# Nanobody substitutions at a peptidyl-prolyl isomerase interface

The target is a peptidyl-prolyl cis-trans isomerase from Electrothrix.

Target sequence: MKIVDGKTVIIDYTLSLKNGDVIETTTDDEPVTYIQGTGEIIDGLEQAVAGLEKGTKKDIILPINQAFGAHDPEALLEIPKTDLPPDSLVPETLIHANGPKGQTINGKVMEVKESTVLVDFNHPLAGQELYCAVHIVDVQ

Starting nanobody sequence: QVQLVESGGGLVQPRGSLRLSCAASGFGFTLADYSWYRQAPGKEREMVSTIVPYEDRTNYSDSVKGRFTISRDNAKNTVYLHMNSLKPEDTAVYYCNALYFNRNPWGQGTQVTVSS

Co-folded model of the target and the binder:
């Protein structure tokens, strides 16, 4: 049975950065289950496992555009100091905001200016290639 | 399917402590933002605390700073909210929320009641 949209897929994986730092691995836990085609895993990984069968092991390189994307300058926003808690007016401090869908999004203070603060709302792994060693445990 | 399950709520005395747990299933536990929200009767849901993906940076609403601590155990795929010095004003349903790539799942909530 091949992996196609709508299949339940059970995987073991190790996800790492180019420098070898492990982001996440199932080798210390049970395998992960997801449904193909629903966006439950990284898009590039989902594309790379399409058509694979139970028992396949594959080493996958996820280029930036297939991972969390390039660092997006449109996600750097100027926020008035009056809209922020005083203790957040320090570089590297985390602030939160409401996203377009009502979700909390987090930004990192990059620069404190005279009346505003420059905040970076990019994912912390934006601009990074990812490396994934995957084992297809089952397809249902 | 990513699922979030909260536990650890209950009835507690003022100035007491509780630890809430949010067990996450699915791919990418370390890649998501996790937040605790709460909703008291008749009030809008409000952010309590959050922890960013991959890093251990955290944020807290002013109402809970110094009393609550969010943490993450990557080995157990679990996010915690340690609540200390509880007040009747902390009475609410507490929700775990995750921000993934294109998904924003919520848990079902766990009730915390601080007696007056």
């Amino acid at each position: 049975m091949k992996i196609v949209d709508g299949k339940t897929v059970i995987i073991d994986y190790t996800l790492s950065l180019k420098n070898g730092d492990v982001i996440e691995t199932t080798t210390d836990d049970e395998p992960v289950t997801y449904i193909q085609g629903t966006g439950e895993i990284i898009d590039g990984l989902e594309q790379a496992v399409a058509g694979l069968e139970k028992g396949t092991k594959k080493d996958i390189i996820l280029p930036i555009n297939q991972a969390f994307g390039a660092h997006d300058p449109e996600a750097l926003l100027e926020i008035p100091k009056t809209d922020l808690p005083p203790d957040s007016l320090v570089p590297e401090t985390l602030i939160h905001a409401n996203g377009p869908k009502g979700q909390t999004i987090n930004g990192k203070v990059m620069e404190v200016k005279e009346s505003t603060v420059l905040v970076d709302f990019n994912h912390p792994l934006a601009g990074q290639e990812l490396y994934c060693a995957v084992h297809i445990v089952d397809v249902q | 399917q990513v699922q979030l399950v909260e536990s650890g709520g209950g009835l507690v005395q003022p100035r007491g402590s509780l630890r809430l747990s949010c067990a996450a299933s699915g791919f990418g536990f370390t890649l998501a933002d996790y937040s605790w929200y709460r909703q008291a009767p008749g009030k809008e849901r409000e952010m309590v605390s959050t922890i960013v993906p991959y890093e251990d940076r955290t944020n807290y609403s002013d109402s809970v700073k110094g009393r609550f601590t969010i943490s993450r155990d990557n080995a157990k795929n679990t996010v915690y909210l340690h609540m200390n010095s509880l007040k009747p004003e902390d009475t609410a349903v507490y929700y775990c929320n995750a921000l993934y790539f294109n998904r924003n799942p919520w848990g079902q909530g766990t009730q915390v009641t601080v007696s007056s």

All structures and binding effects described here are computed predictions, not experimental findings.

## CDR2 and the start of CDR1

The first mutant, T58->D/N59->Y, alters CDR2. Binder T58 only grazes target L94, while N59 rests against that leucine and hydrogen-bonds to its backbone. It seems from the prediction that this mutant binds far less strongly than the starting sequence, which remains the working design. No reliable pose emerges. Tyrosine may be too bulky at 59, although D58 could also contribute.

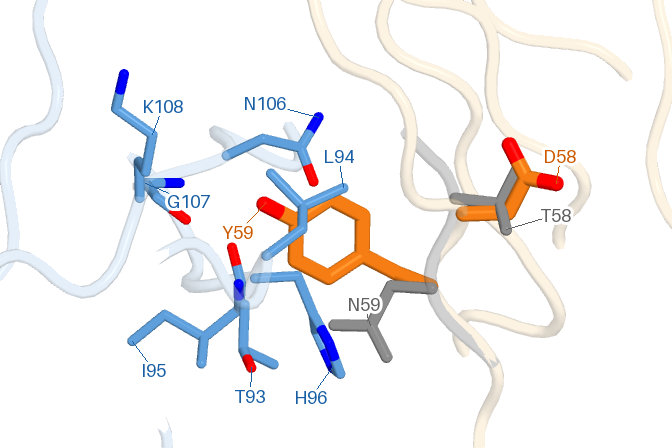
T58->D/N59->Y overlaid on the earlier pose, with old side chains gray, new ones orange and target residues, including L94, I95 and H96, blue. Here and below, any dashes link polar atoms that lie close in one sampled model; a bond that most other predictions lack is treated as absent in the text.

Y54->K/N104->V replaces a CDR2 tyrosine lying against target L17, I23 and L125, and a CDR3 asparagine that brushes target Q103. The modelled complex binds far less tightly than the working design. Its geometry is uncertain, but lysine plausibly suits this hydrophobic patch less well than an aromatic ring.

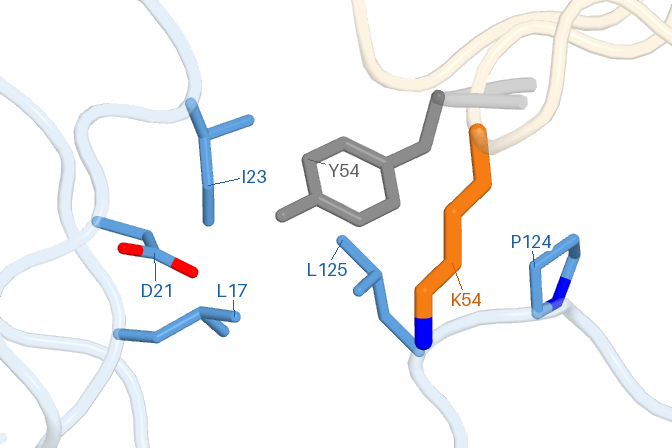
Y54->K overlaid on the earlier pose beside target L17, I23 and L125.

R57->G/N59->D changes two CDR2 residues that touch target L94. Binder R57 also forms a salt bridge with target E92 and bonds to its backbone, despite the nearby positive charge of target K108. According to the prediction, the mutant binds far worse than the working design. It cannot be placed confidently. Losing the E92 interactions is a possible cause, though neither substitution is isolated.

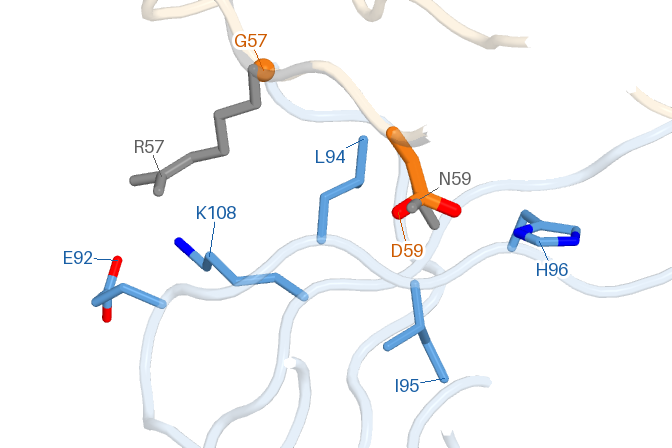
R57->G/N59->D overlaid on the earlier pose near target E92, L94, H96 and K108.

F27->R/N59->S alters the same contact with target L94, along with a CDR1 phenylalanine nestled among target Y13, I41, I42 and L45. If tested, it is expected to come out far behind the working design. No dependable structure results, but burying arginine's charge among nonpolar side chains would probably be costly.

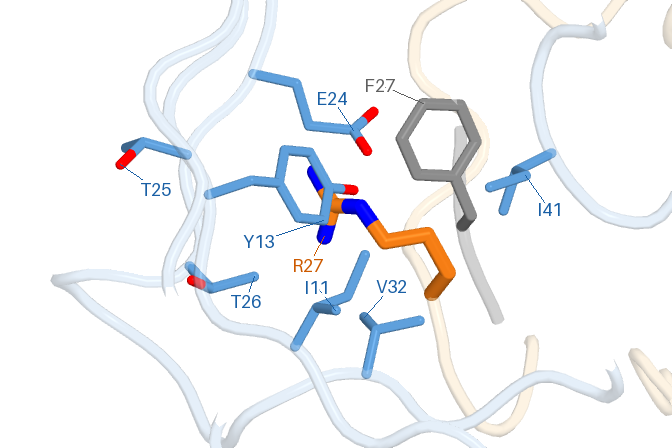
F27->R overlaid on the earlier pose near target Y13, E24 and I41.

G26->Y/R57->D enlarges a CDR1 glycine that skims target V32 and reverses the charge paired with target E92. The mutant seems, in the model, to bind less strongly than the working design. Its pose is unresolved, although repulsion between binder D57 and target E92 is a reasonable inference.

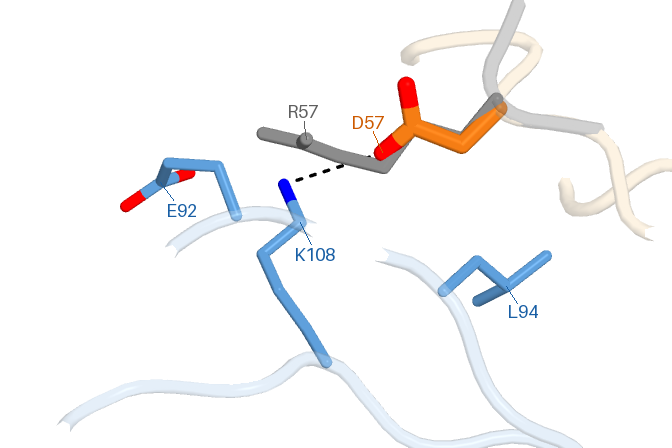
R57->D with target E92, L94 and K108.

## The surface around target E24 and H123

G28->R/F29->G changes two CDR1 residues that hydrogen-bond through their backbones, G28 to target Y13 and E24, and F29 to E24. The complex is predicted to bind far less tightly than the working design. No clear pose is found. Because glycine permits unusual backbone angles, moving it may distort the loop that presents these bonds.

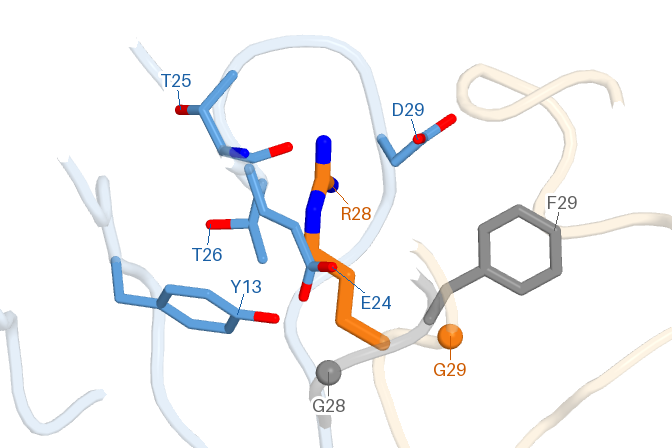
G28->R/F29->G overlaid on the earlier pose near target Y13 and E24.

T30->V/P53->A/Y100->F spans all three CDRs. Binder T30 hydrogen-bonds to target E24 and the I23 backbone, P53 leans on target H123 and P124, and Y100 has no steady partner. According to the prediction, this mutant binds far worse than the working design. Without a trustworthy pose, the contacts do not explain the loss.

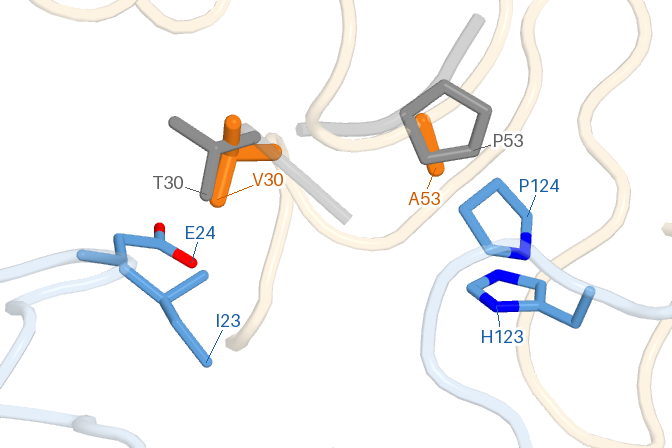
T30->V/P53->A with target I23, E24, H123 and P124.

G26->Y/Y54->G adds a ring near target V32 and removes the one covering target L17, I23 and L125. If tested, it is predicted to fall far behind the working design. Placement is again uncertain. As with lysine at 54, lost hydrophobic contact may be responsible.

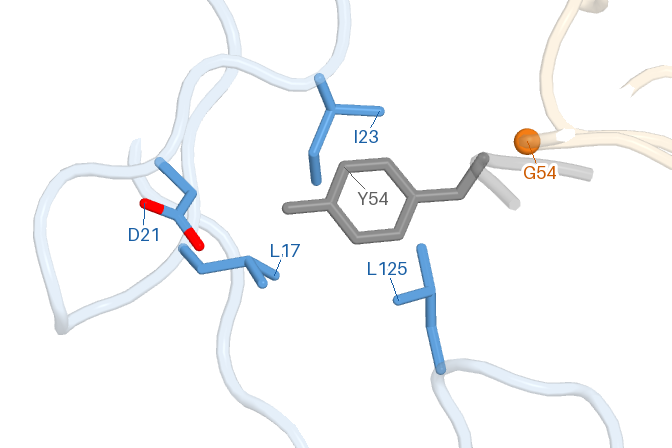
Y54->G with target L17, I23 and L125.

In L31->T/A32->S/P53->A, the CDR1 leucine touches target L15 and F68 and bonds through its backbone to target H123. Binder A32 makes no lasting contact, and P53 in CDR2 meets target H123 and P124. It seems from the prediction that this mutant binds more strongly, and it becomes the working design. Binder T31 retains the F68 and H123 interactions but loses L15, A53 keeps only H123, and S32 remains unengaged. Reduced contact does not explain a gain, though smaller side chains might let the loops settle more comfortably.

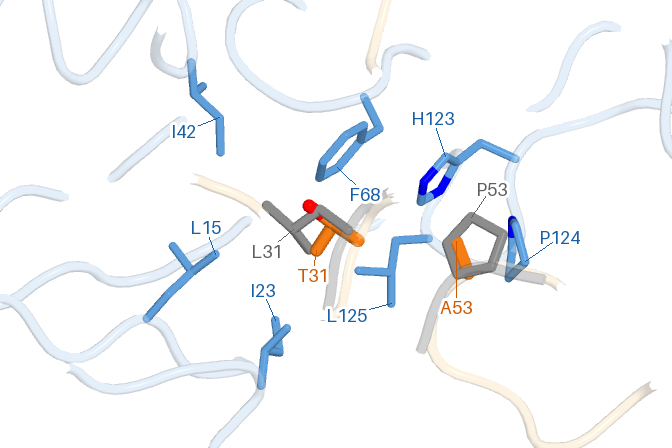
L31->T/P53->A with target L15, F68, H123 and P124.

F27->K/T30->Y replaces the ring among target Y13, I41, I42 and L45, and the threonine bonded to target I23 and E24. The computed complex binds far less tightly than the working design. It has no reliable geometry. Like arginine, lysine at 27 probably conflicts with the hydrophobic pocket, and binder Y30 may add crowding.

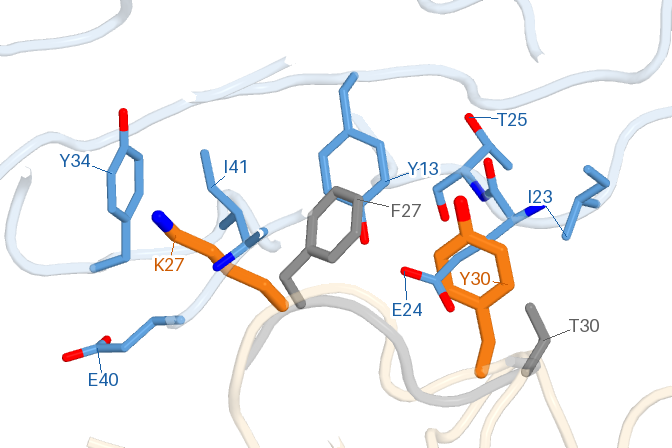
F27->K/T30->Y overlaid on the earlier pose near target Y13, I23, E24 and I41.

G28->K/F29->Y alters two CDR1 residues whose backbones bond to target E24. According to the prediction, it binds far worse than the working design. The model cannot settle on a pose. Since the substitution at 29 is conservative, losing the glycine is the likelier cause.

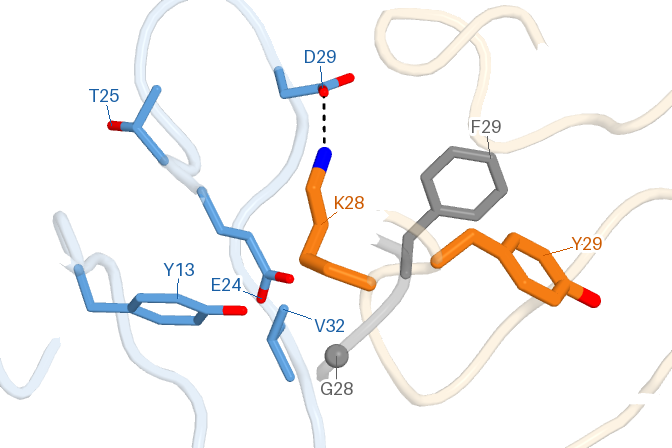
G28->K/F29->Y with target Y13, E24 and T25.

G26->Y/T30->K changes the glycine beside target V32 and the threonine engaging target I23 and E24. If tested, it is expected to trail the working design by a wide margin. Binder Y26 still only brushes V32, and K30 keeps just the backbone bond to E24, forming no salt bridge. Elsewhere, binder Y54 and F101 gain contact with target P124 and I41 respectively, while binder R103 loses its bond to target G39. Lysine may lack the close fit of a short, branched side chain, although Y26 could share the blame.

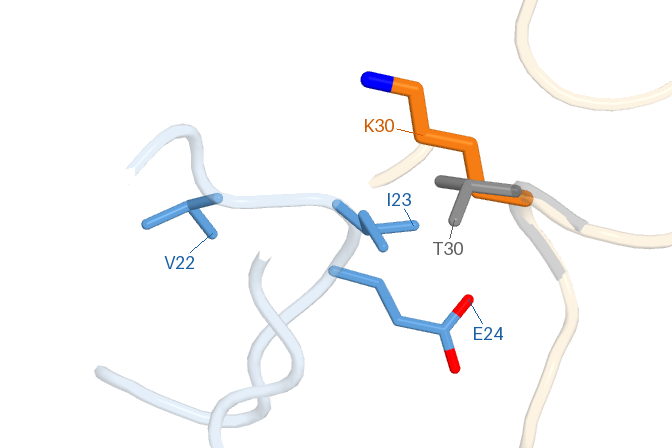
T30->K with target V22, I23 and E24.

## CDR3 and the contacts of the other loops

Y100->F/F101->Q alters CDR3, where Y100 lightly touches target E40, I41 and I42, and F101 lies against target F68. The mutant seems, in the model, to bind more strongly than the working design, and both substitutions are carried forward. Binder F100 now packs against target I41 and F68, Q101 skims target G39 and I41 through D43, and R103 loses its bond to the G39 backbone. The aromatic contact thus shifts to position 100, where a ring without a hydroxyl may fit the nonpolar surface better.

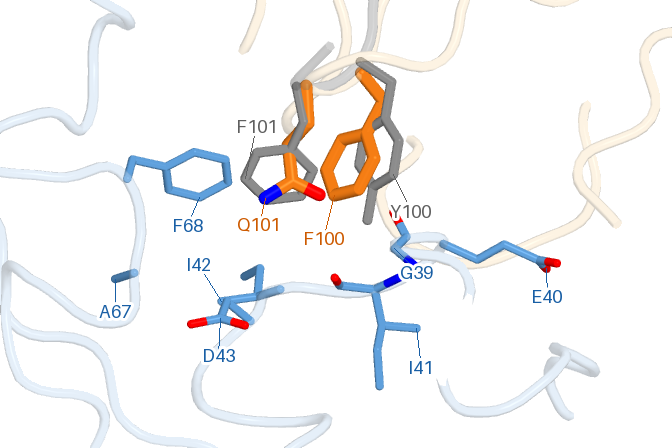
Y100->F/F101->Q with target I41, I42, D43 and F68.

G28->F/Y54->E/R57->I replaces the glycine bonded to target E24, the tyrosine on target I23 and L125, and the arginine that pairs with target E92 and touches L94 and K108. The predicted complex binds far less tightly than the working design. No convincing pose results. Loop distortion, charge on a hydrophobic patch and a lost salt bridge could each contribute.

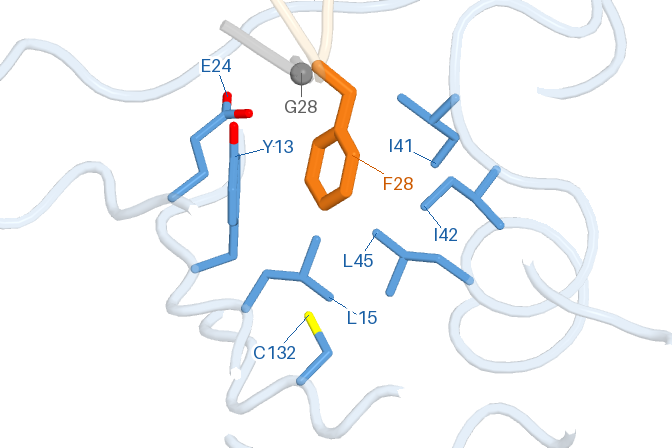
G28->F with target Y13, L15, E24 and I41.

In T30->V/N59->D, the CDR1 threonine touches and hydrogen-bonds to target I23 and E24, while the CDR2 asparagine rests on target L94 and bonds to its backbone and to H96. According to the prediction, this mutant binds better, and it becomes the working design. Binder V30 loses the bond to I23 but retains its packing and its backbone bond to E24, and binder T31 gains a backbone bond to E24. Binder D59 still touches L94 and bonds to H96, exchanging the L94 backbone bond for one to the H96 backbone. Either rearrangement could account for the gain.

Both substitutions appeared earlier in mutants predicted to bind far worse. Indeed, all of T30->V/P53->A/Y100->F is now in the working design, which suggests that their effects depend on the surrounding sequence.

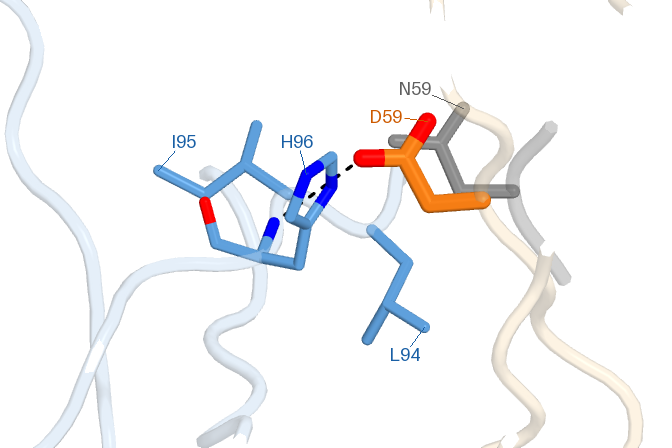
N59->D with target L94, I95 and H96.

## The whole interface

The best design overall carries T30->V/L31->T/A32->S/P53->A/N59->D/Y100->F/F101->Q. It has a confidently modelled interface and is predicted to bind far better than the start.

Final sequence: QVQLVESGGGLVQPRGSLRLSCAASGFGFVTSDYSWYRQAPGKEREMVSTIVAYEDRTDYSDSVKGRFTISRDNAKNTVYLHMNSLKPEDTAVYYCNALFQNRNPWGQGTQVTVSS

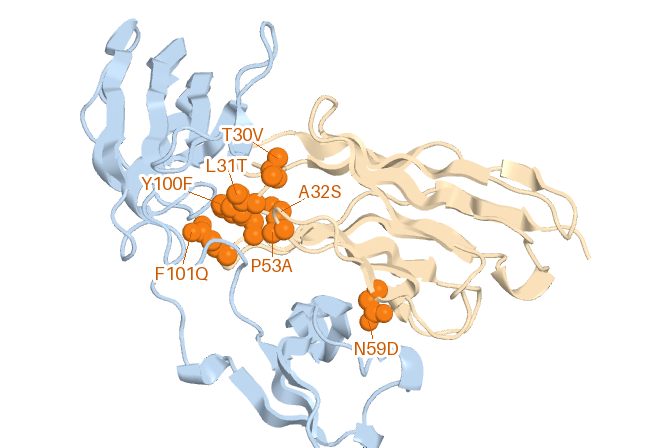
The final complex, with the target pale blue, the binder pale orange and side chains that differ from the start as orange spheres.

The predictions favor aromatic binder residues on three hydrophobic target surfaces: F27 among Y13, I41, I42 and L45, Y54 on I23, P124 and L125, and F100 on I41 and F68. Near target E24 and H123, they favor compact residues, with glycine at 28, short branched side chains at 30 and 31, and alanine at 53. Along the target strand from E92 to H96, they favor arginine at 57 for its salt bridge and a small hydrogen-bond acceptor such as aspartate at 59.

They disfavor positive charge at 27, charge or glycine at 54, replacement of G28 or R57, and large side chains at 26, 30 or 59. Because every mutant combines substitutions, each of these preferences remains an inference.